Nanobody mutations against a cupin type-2 domain-containing protein

The target is a cupin type-2 domain-containing protein from the Terrabacteria group.

Target sequence: MILNSEAIKPFDFDGLSIRDFTATLNTSSSLAHIRVLPHTSHRRAWSKESDKYYYVISGQLQFVLDAVEYTLKAGDVCIVSQGHKFSYANTTETPVDLLLIHTPKFNIDAEIFDE

Starting nanobody, numbered sequentially rather than by an antibody scheme: QVQLVESGGGLVQAGGSLRLSCAASGNIRRILWSGWYRQTPGSQRELVATINFGADTTAGNTNYVDSVKGRFTISGDNAKNTVYLQMSSLKPEDTAVYYCNLFILAGGGYGFENYWGQGTQVTVSS

This is the structural model for those sequences.
Amino acid sequence: MILNSEAIKPFDFDGLSIRDFTATLNTSSSLAHIRVLPHTSHRRAWSKESDKYYYVISGQLQFVLDAVEYTLKAGDVCIVSQGHKFSYANTTETPVDLLLIHTPKFNIDAEIFDE
Amino acid sequence: QVQLVESGGGLVQAGGSLRLSCAASGNIRRILWSGWYRQTPGSQRELVATINFGADTTAGNTNYVDSVKGRFTISGDNAKNTVYLQMSSLKPEDTAVYYCNLFILAGGGYGFENYWGQGTQVTVSS
């Protein structure tokens, strides 16, 4: 199966632009692209069910995992294991592009966000 | 909650100097990025200077709009959670309301938060 990125309409999540390639598919894992504009962020969250794999396609991202801050650059990966709390932000002047994988597949009902 | 206090604006003669300060208080882990902006009536808010502490340096990486290069210096003191704009060789064209913007990592929840000051007037007389 081939999915063209132009056929997948992105949606907004707290100022993040997310293209979810697997939203309508019955797959064991999820795959999405995220664009993080300058000075936007993902609020602190965790998953009850899934491990998250954040791969930095381009740019530089500030990532907080279990209260520890990291600077990720293109080619780096952050693995957020099930139950571990994270947040991230683009502190630069250019967009950051991420690839995000969930395994098992993303389930919105398993996502917990700090208010 | 984080609170911003801007200070240092006022009236100054052309060729003079002012130092603007933007101090944050509250539950702050650190300042990650800051920008000074300025605005005149009828115009869009213009970026003046930026400082990025994401590279974990006390001096930070700085950028300036061409019209202020060599005259203005942005700096920060993370121990005081304060960012400064040193303005020298001021010109009447520098007359504006100056706004501080801070992008921070909050202490308690490790959330990323963005704050704006209320603005401080700078007036440069000829």

Every structure and effect described here is a prediction, and none rests on a binding measurement.

1. The first candidate makes two mutations in the binder's CDR3, p.Phe103Thr and p.Phe112Asp. Phe103 lies against target His39, Ala89 and Thr91, while Phe112 covers target Ser41, Gln62, Val64, Ser87, Tyr88 and Ala89. The pair is predicted to be strongly deleterious, and no reliable complex emerges. Replacing two rings with small polar groups probably strips the target's strands of hydrophobic cover, though the two effects cannot be separated.

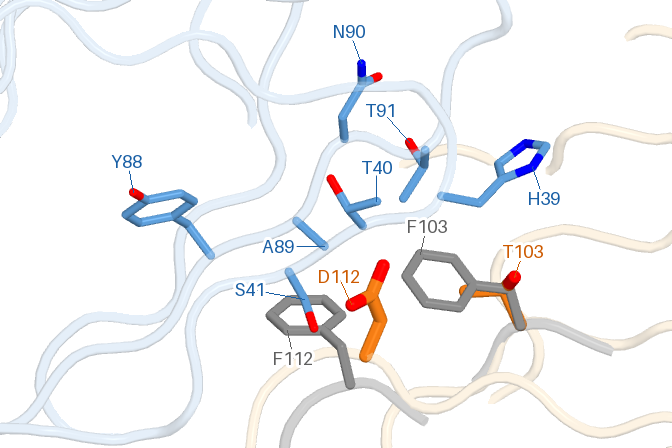
Mutations p.Phe103Thr and p.Phe112Asp laid onto the earlier pose near target His39, Tyr88 and Ala89, with old side chains gray, new ones orange and target residues blue. Only one of the repeated predictions is pictured each time, with dashes for its possible hydrogen bonds; the description keeps to bonds found in a majority of the models.

2. Again from the starting design, p.Leu105Ile alters a CDR3 residue that rests on target Val64. It is predicted to be deleterious. The binder's placement becomes uncertain. Since size and hydrophobicity are conserved, shape is the likely cause: isoleucine branches closer to the backbone.

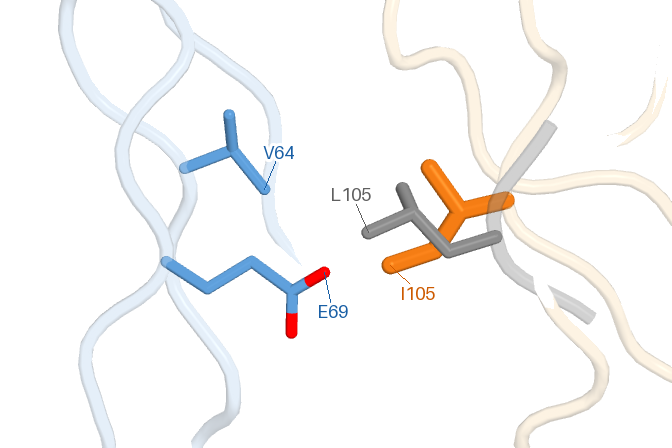
Mutation p.Leu105Ile beside target Val64 and Glu69.

3. This candidate combines p.Trp33Lys in CDR1 with p.Leu105Asp. Trp33 contacts target His39 and hydrogen-bonds to target Glu93, and Leu105 meets target Val64. The combination is predicted to be severely damaging and yields no trustworthy binding mode. Charged groups are costly to bury, which could count against either mutation.

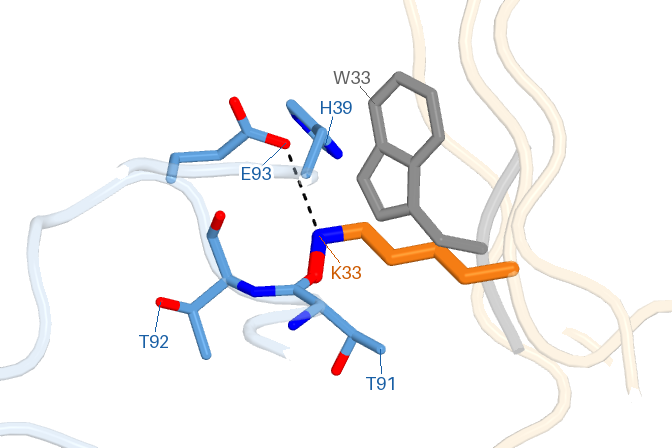
Mutation p.Trp33Lys with target His39, Thr91 and Glu93.

4. Mutation p.Trp33Phe puts a smaller aromatic ring where tryptophan meets target His39 and Glu93. The predicted effect is neutral, and the starting design stays in place. Phe33 keeps the His39 contact but cannot hydrogen-bond to Glu93, and binder Tyr110 loses its contacts with target Val64, Ala67 and Ser87. A ring against His39 may matter more than the tryptophan's hydrogen bond.

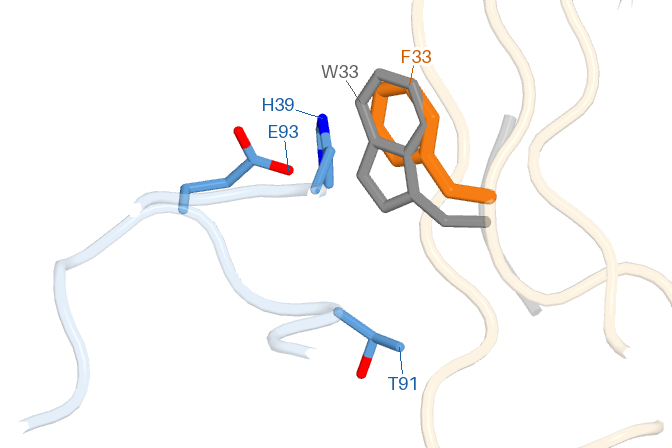
Target His39, Thr91 and Glu93 around p.Trp33Phe.

5. In CDR1, p.Leu32Ala shortens a side chain that sits against target Thr91. It is predicted to be strongly beneficial, and this candidate becomes the best design so far. Ala32 still reaches Thr91, as binder Phe112 now does too. The binder's Gly108 backbone hydrogen-bonds to target Arg44 and its Asn114 to the backbone of target His39, while its Tyr110 gives up target Val64, Ala67 and Ser87. Less bulk at position 32 plausibly lets the loops settle into a better fit.

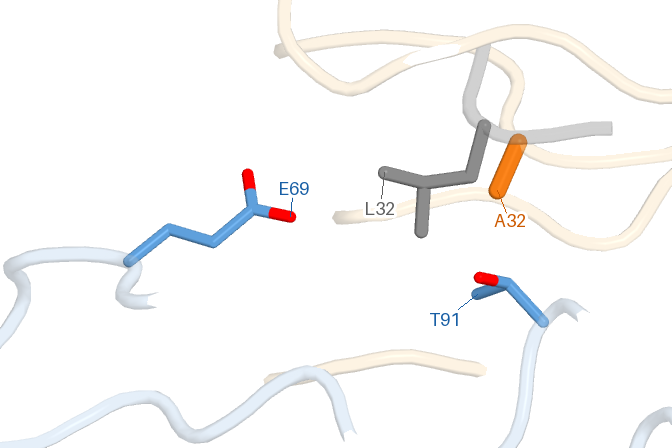
Mutation p.Leu32Ala near target Glu69 and Thr91.

6. With Ala32 carried forward, p.Leu105Thr replaces a leucine that now leans on target Glu69. The mutation is predicted to be highly damaging, leaving no dependable model of the complex. Threonine shares isoleucine's early branching and is also smaller and more polar, which may explain the larger penalty.

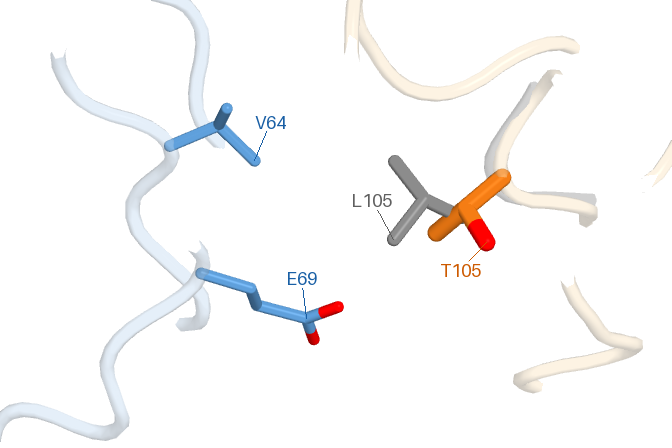
Mutation p.Leu105Thr with target Val64 and Glu69.

7. Mutation p.Gly107Arg adds a long, positive side chain at a CDR3 position with no persistent target contact. It is predicted to be deleterious. The arginine finds no lasting partner either, so contacts do not explain the result. The loop may need glycine's flexibility here.

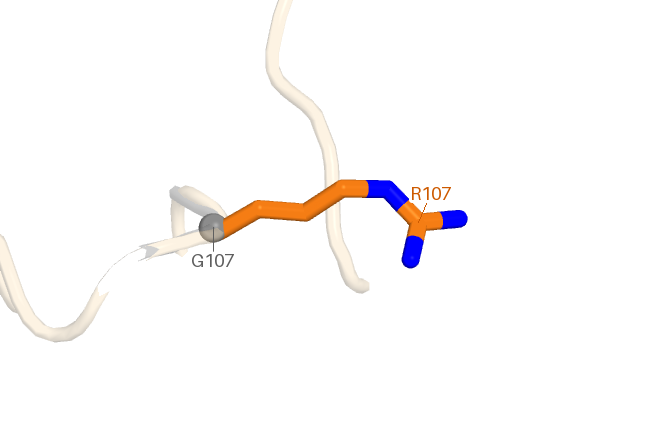
Mutation p.Gly107Arg, with no target residue near enough to draw.

8. Two CDR1 mutations come together, p.Arg30His and p.Ala32Phe. Arg30 forms a salt bridge with target Glu69, and Ala32 touches target Thr91. The prediction is strongly deleterious. His30 makes a hydrogen bond to Glu69 in place of the salt bridge, and Phe32 contacts target Gln62 and Thr91. In CDR3, binder Leu105 and Phe112 gain target Val64, while Gly108 and Tyr110 lose target Arg44. Weaker charge pairing, renewed bulk at position 32, or both could be responsible.

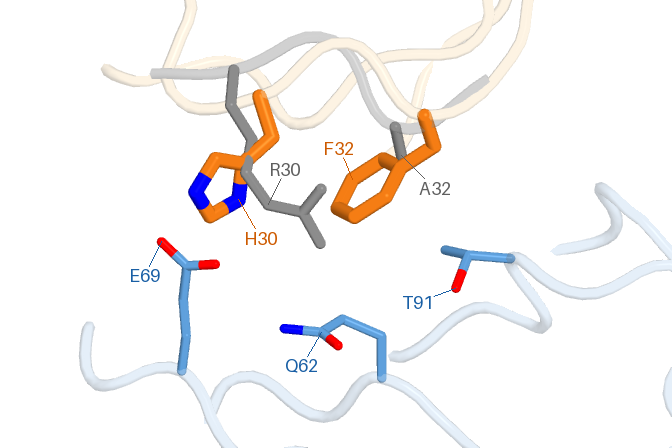
Mutations p.Arg30His and p.Ala32Phe near target Gln62, Glu69 and Thr91.

9. This candidate pairs p.Ala55Val in CDR2 with p.Phe103Leu. Ala55 only grazes target Gln62, Glu69 and Thr71, whereas Phe103 lies on target His39, Ser41, Ala89 and Thr91. Together they are predicted to be advantageous, and both join Ala32 in the best design so far. Val55 rests against Glu69, and Leu103 retains His39 and Ala89. Binder Trp33 takes over from Ala32 on Thr91, and binder Thr50 gains a hydrogen bond to target Glu93, although the bonds from Trp33 to His39 and from binder Gly108 to target Arg44 disappear. Valine may fill a gap while leucine frees room for its neighbours, but neither is tested alone.

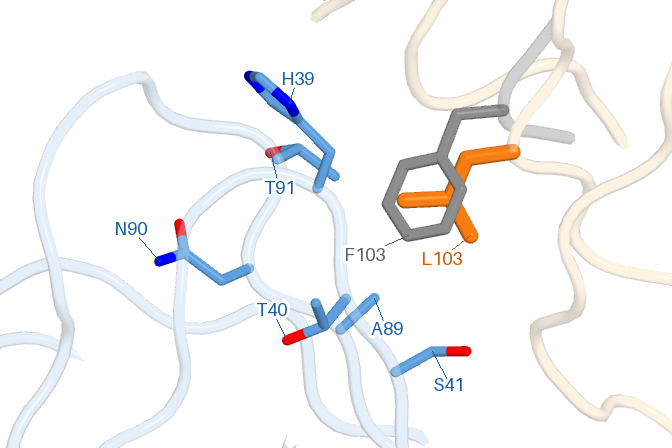
Mutation p.Phe103Leu among target His39, Ser41, Ala89 and Thr91.

10. Mutations p.Ala32Ile and p.Gly111Gln enlarge two residues in marginal contact, Ala32 with target Thr91 and Gly111 of CDR3 with target Arg44 and Ser87. They are predicted to be severely damaging. Ile32 presses on Thr91, and Gln111 lies along Arg44 and hydrogen-bonds to its backbone. However, binder Arg29 loses its hydrogen bond to the target Ala67 backbone, Thr50 its bond to target Glu93, and Trp33 its contact with Thr91. The added bulk seems to displace more useful interactions.

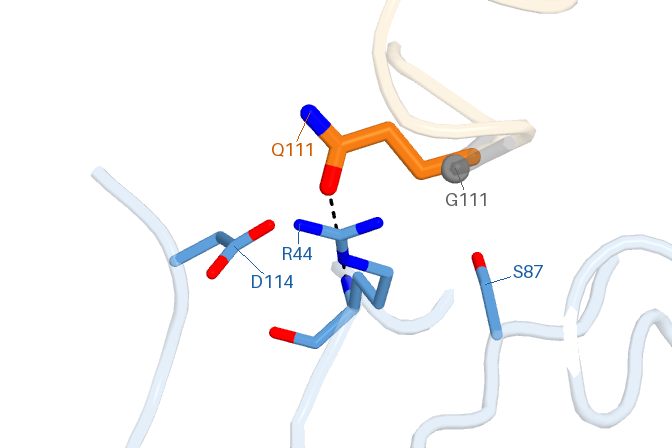
Mutation p.Gly111Gln near target Arg44, Ser87 and Asp114.

11. Next come p.Val55Met and p.Phe112Leu. Val55 touches target Glu69, and Phe112 spans target Gln62, Val64, Ser87, Tyr88 and Ala89, with a backbone hydrogen bond to Ser87. The pair is predicted to be strongly deleterious. Met55 still meets Glu69, and Leu112 keeps the backbone bond but no longer packs against Ser87 or Ala89. Binder Leu103 also slips off target His39. Poorer coverage by leucine at 112 is a plausible cause, though methionine may contribute.

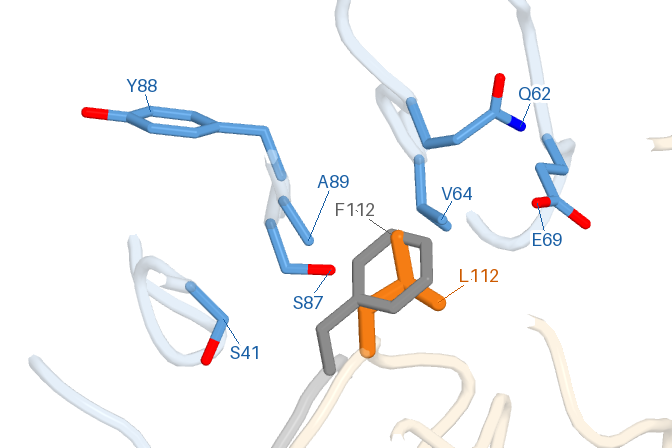
Mutation p.Phe112Leu with target Gln62, Val64, Ser87, Tyr88 and Ala89.

12. Within CDR3, p.Gly108Glu and p.Tyr110Gly change a glycine that skims target Arg44 and a tyrosine that rests on target Ala67. The candidate is predicted to be beneficial and becomes the best design so far. Glu108 has no stable target partner, and Gly110 only brushes target Arg44, Val64 and Ser87. These contacts do not account for the gain, which might come from an easier loop conformation or the added negative charge.

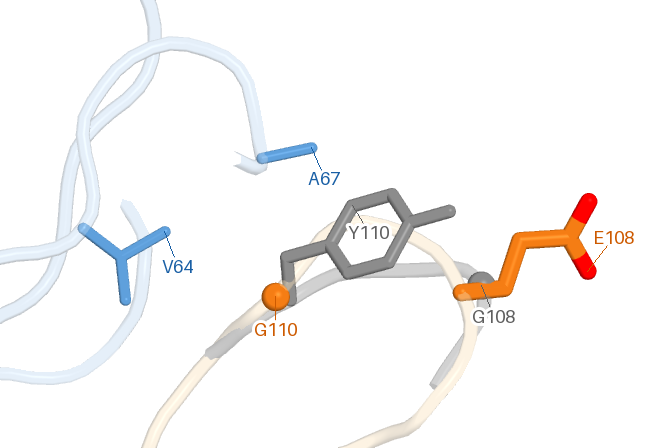
Mutations p.Gly108Glu and p.Tyr110Gly with target Val64 and Ala67.

13. On this new background, p.Ala32Val modestly enlarges a residue that scarcely reaches target Thr91. It is predicted to be damaging. Val32 makes fuller contact with Thr91, and binder Asn52 gains a hydrogen bond to the same residue. The added contacts leave the decline unexplained, but it fits a preference for a very small side chain here.

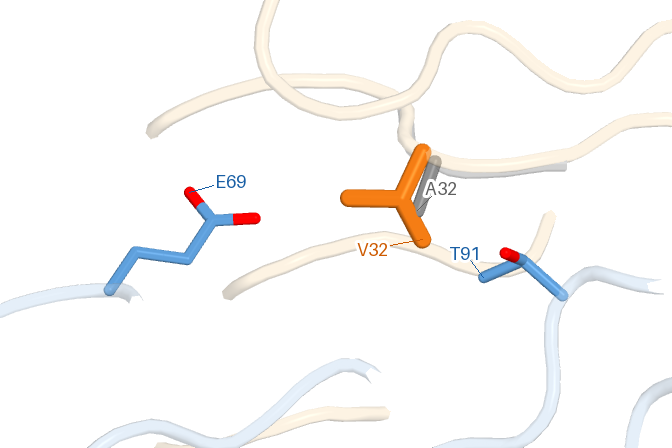
Mutation p.Ala32Val beside target Glu69 and Thr91.

14. Mutation p.Ala32Tyr places a large polar ring at the same site on the edge of target Thr91. The predicted effect is deleterious. Tyr32 contacts Thr91 and hydrogen-bonds to target Glu69, but binder Arg30 loses its salt bridge to that glutamate, and binder Trp33 loses target Thr91 and Glu93. The tyrosine appears to make its contacts at its neighbours' expense.

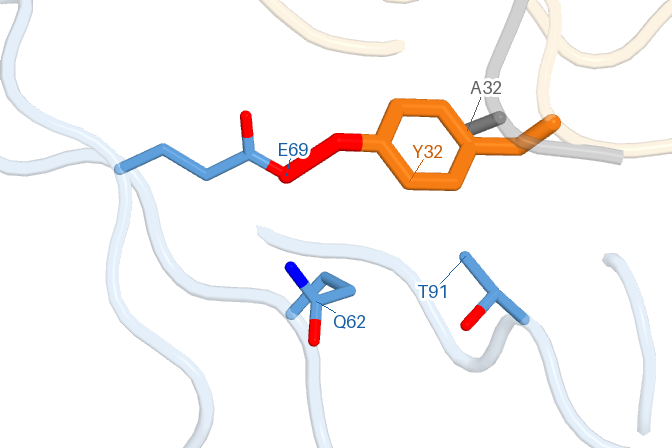
Target Gln62, Glu69 and Thr91 around p.Ala32Tyr.

15. Mutations p.Leu103Phe and p.Gly110Tyr restore two starting residues. Leu103 sits on target His39 and Ala89, and Gly110 lightly touches target Arg44, Val64 and Ser87. The double reversion is predicted to be highly damaging. Phe103 adds target Ser41 and Thr91, and Tyr110 meets Arg44 and bonds through its backbone to Ser87. Meanwhile, binder Trp33 and Asn52 lose packing against Thr91, as does binder Thr50 against target Glu93. One or both rings may shift CDR1 and CDR2 out of their preferred fit.

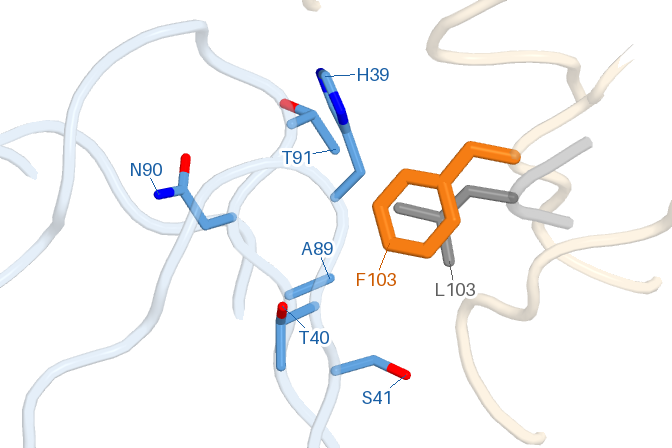
Mutation p.Leu103Phe near target His39, Ser41, Ala89 and Thr91.

16. This candidate carries p.Leu103Pro and p.Gly109Ser, both in CDR3. Leu103 contacts target His39 and Ala89, and the Gly109 backbone hydrogen-bonds to target Arg44. The result is predicted to be strongly deleterious. Ser109 keeps that bond and adds packing against Arg44, but Pro103 makes no consistent target contact. Binder Leu105 loses target Val64, and Trp33 its bond to target Glu93. Proline, which constrains the backbone, is the likelier cause, though its effect is not isolated.

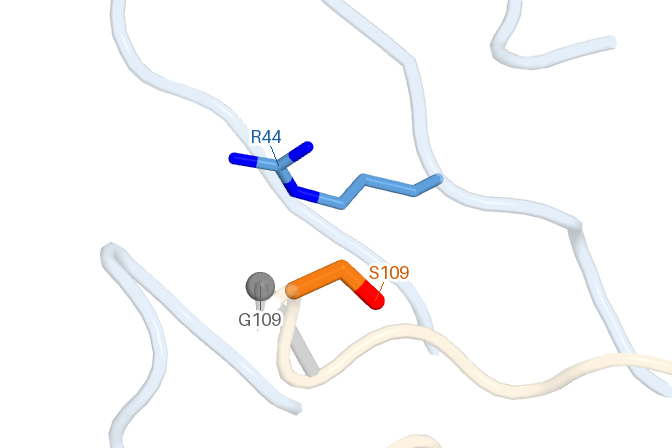
Mutation p.Gly109Ser beside target Arg44.

17. The single mutation p.Phe112Ala removes the ring that spans target Gln62, Val64, Ser87, Tyr88 and Ala89. It is predicted to be severely damaging. Ala112 retains only the backbone bond to Ser87 and contact with Tyr88. Binder Trp33, Thr50 and Asn52 also lose packing, and new hydrogen bonding from binder Asn114 to target Ser41 does not compensate. This suggests that the ring anchors the wider interface.

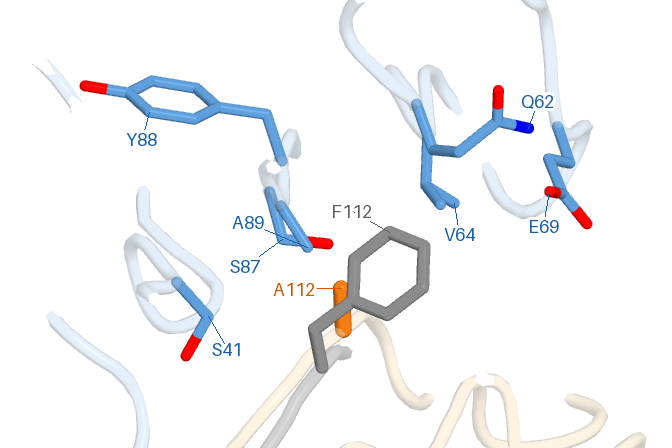
Mutation p.Phe112Ala among target Gln62, Val64, Ser87, Tyr88 and Ala89.

18. Mutations p.Gly111Arg and p.Glu113Gly alter CDR3 residues with only glancing contacts, Gly111 to target Arg44 and Ser87 and Glu113 to target Ser41. They are predicted to be tolerated, with no clear gain, and are not kept. Arg111 lies against Arg44 and forms a salt bridge with target Glu115, while Gly113 stays at the fringe of Ser41. Binder Gly109 loses its backbone bond to Arg44, perhaps offsetting the new salt bridge.

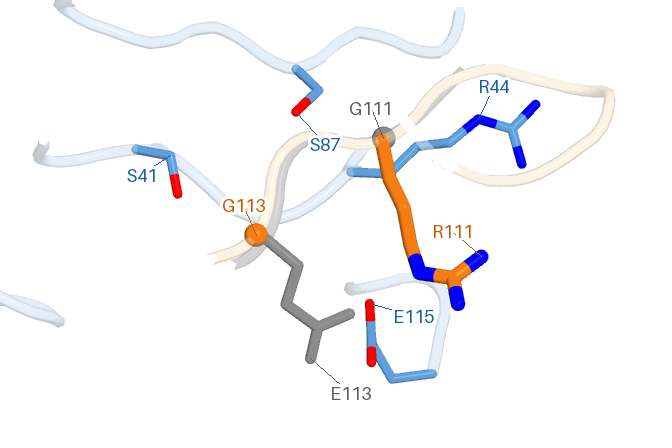
Mutations p.Gly111Arg and p.Glu113Gly with target Ser41, Arg44, Ser87 and Glu115.

The best design overall is candidate 12, which carries p.Leu32Ala, p.Ala55Val, p.Phe103Leu, p.Gly108Glu and p.Tyr110Gly. Together these are predicted to be strongly beneficial relative to the start, and the interface is modelled with confidence.

Final sequence: QVQLVESGGGLVQAGGSLRLSCAASGNIRRIAWSGWYRQTPGSQRELVATINFGVDTTAGNTNYVDSVKGRFTISGDNAKNTVYLQMSSLKPEDTAVYYCNLLILAGEGGGFENYWGQGTQVTVSS

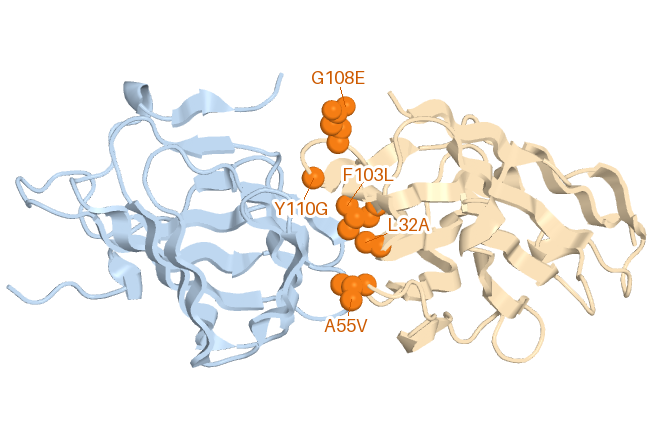
The whole final complex, with the target pale blue, the binder pale orange and side chains that differ from the start as orange spheres.

Against this target, the predictions favor hydrophobic CDR3 side chains fitted to the exposed strands. Binder Phe112 covers target Gln62, Val64 and Ser87 through Ala89, and Leu105 rests on target Val64. Leucine at 103, adopted together with a valine at 55 that meets target Glu69, lies on target His39 and Ala89. In CDR1, the predictions favor alanine at 32 and accept either tryptophan or phenylalanine at 33 against His39.

Polar contacts surround this modelled core. Binder Arg30 pairs with target Glu69, Thr50 bonds to target Glu93, and the Gly109 backbone bonds to target Arg44. Binder Arg29, Asn52 and Asn114 reach the target backbone at Ala67, Thr91 and His39, respectively. In the middle of CDR3, glycine is favored over arginine at 107, and Glu108 and Gly110 are favored as a pair.

The predictions argue against enlarging position 32, shrinking Phe112, or replacing Leu105 with a beta-branched or polar residue. Threonine and proline at 103 also look unfavorable, though each appears only alongside another mutation. Above all, they favor a close fit across the three loops over larger side chains that add a local contact while displacing others.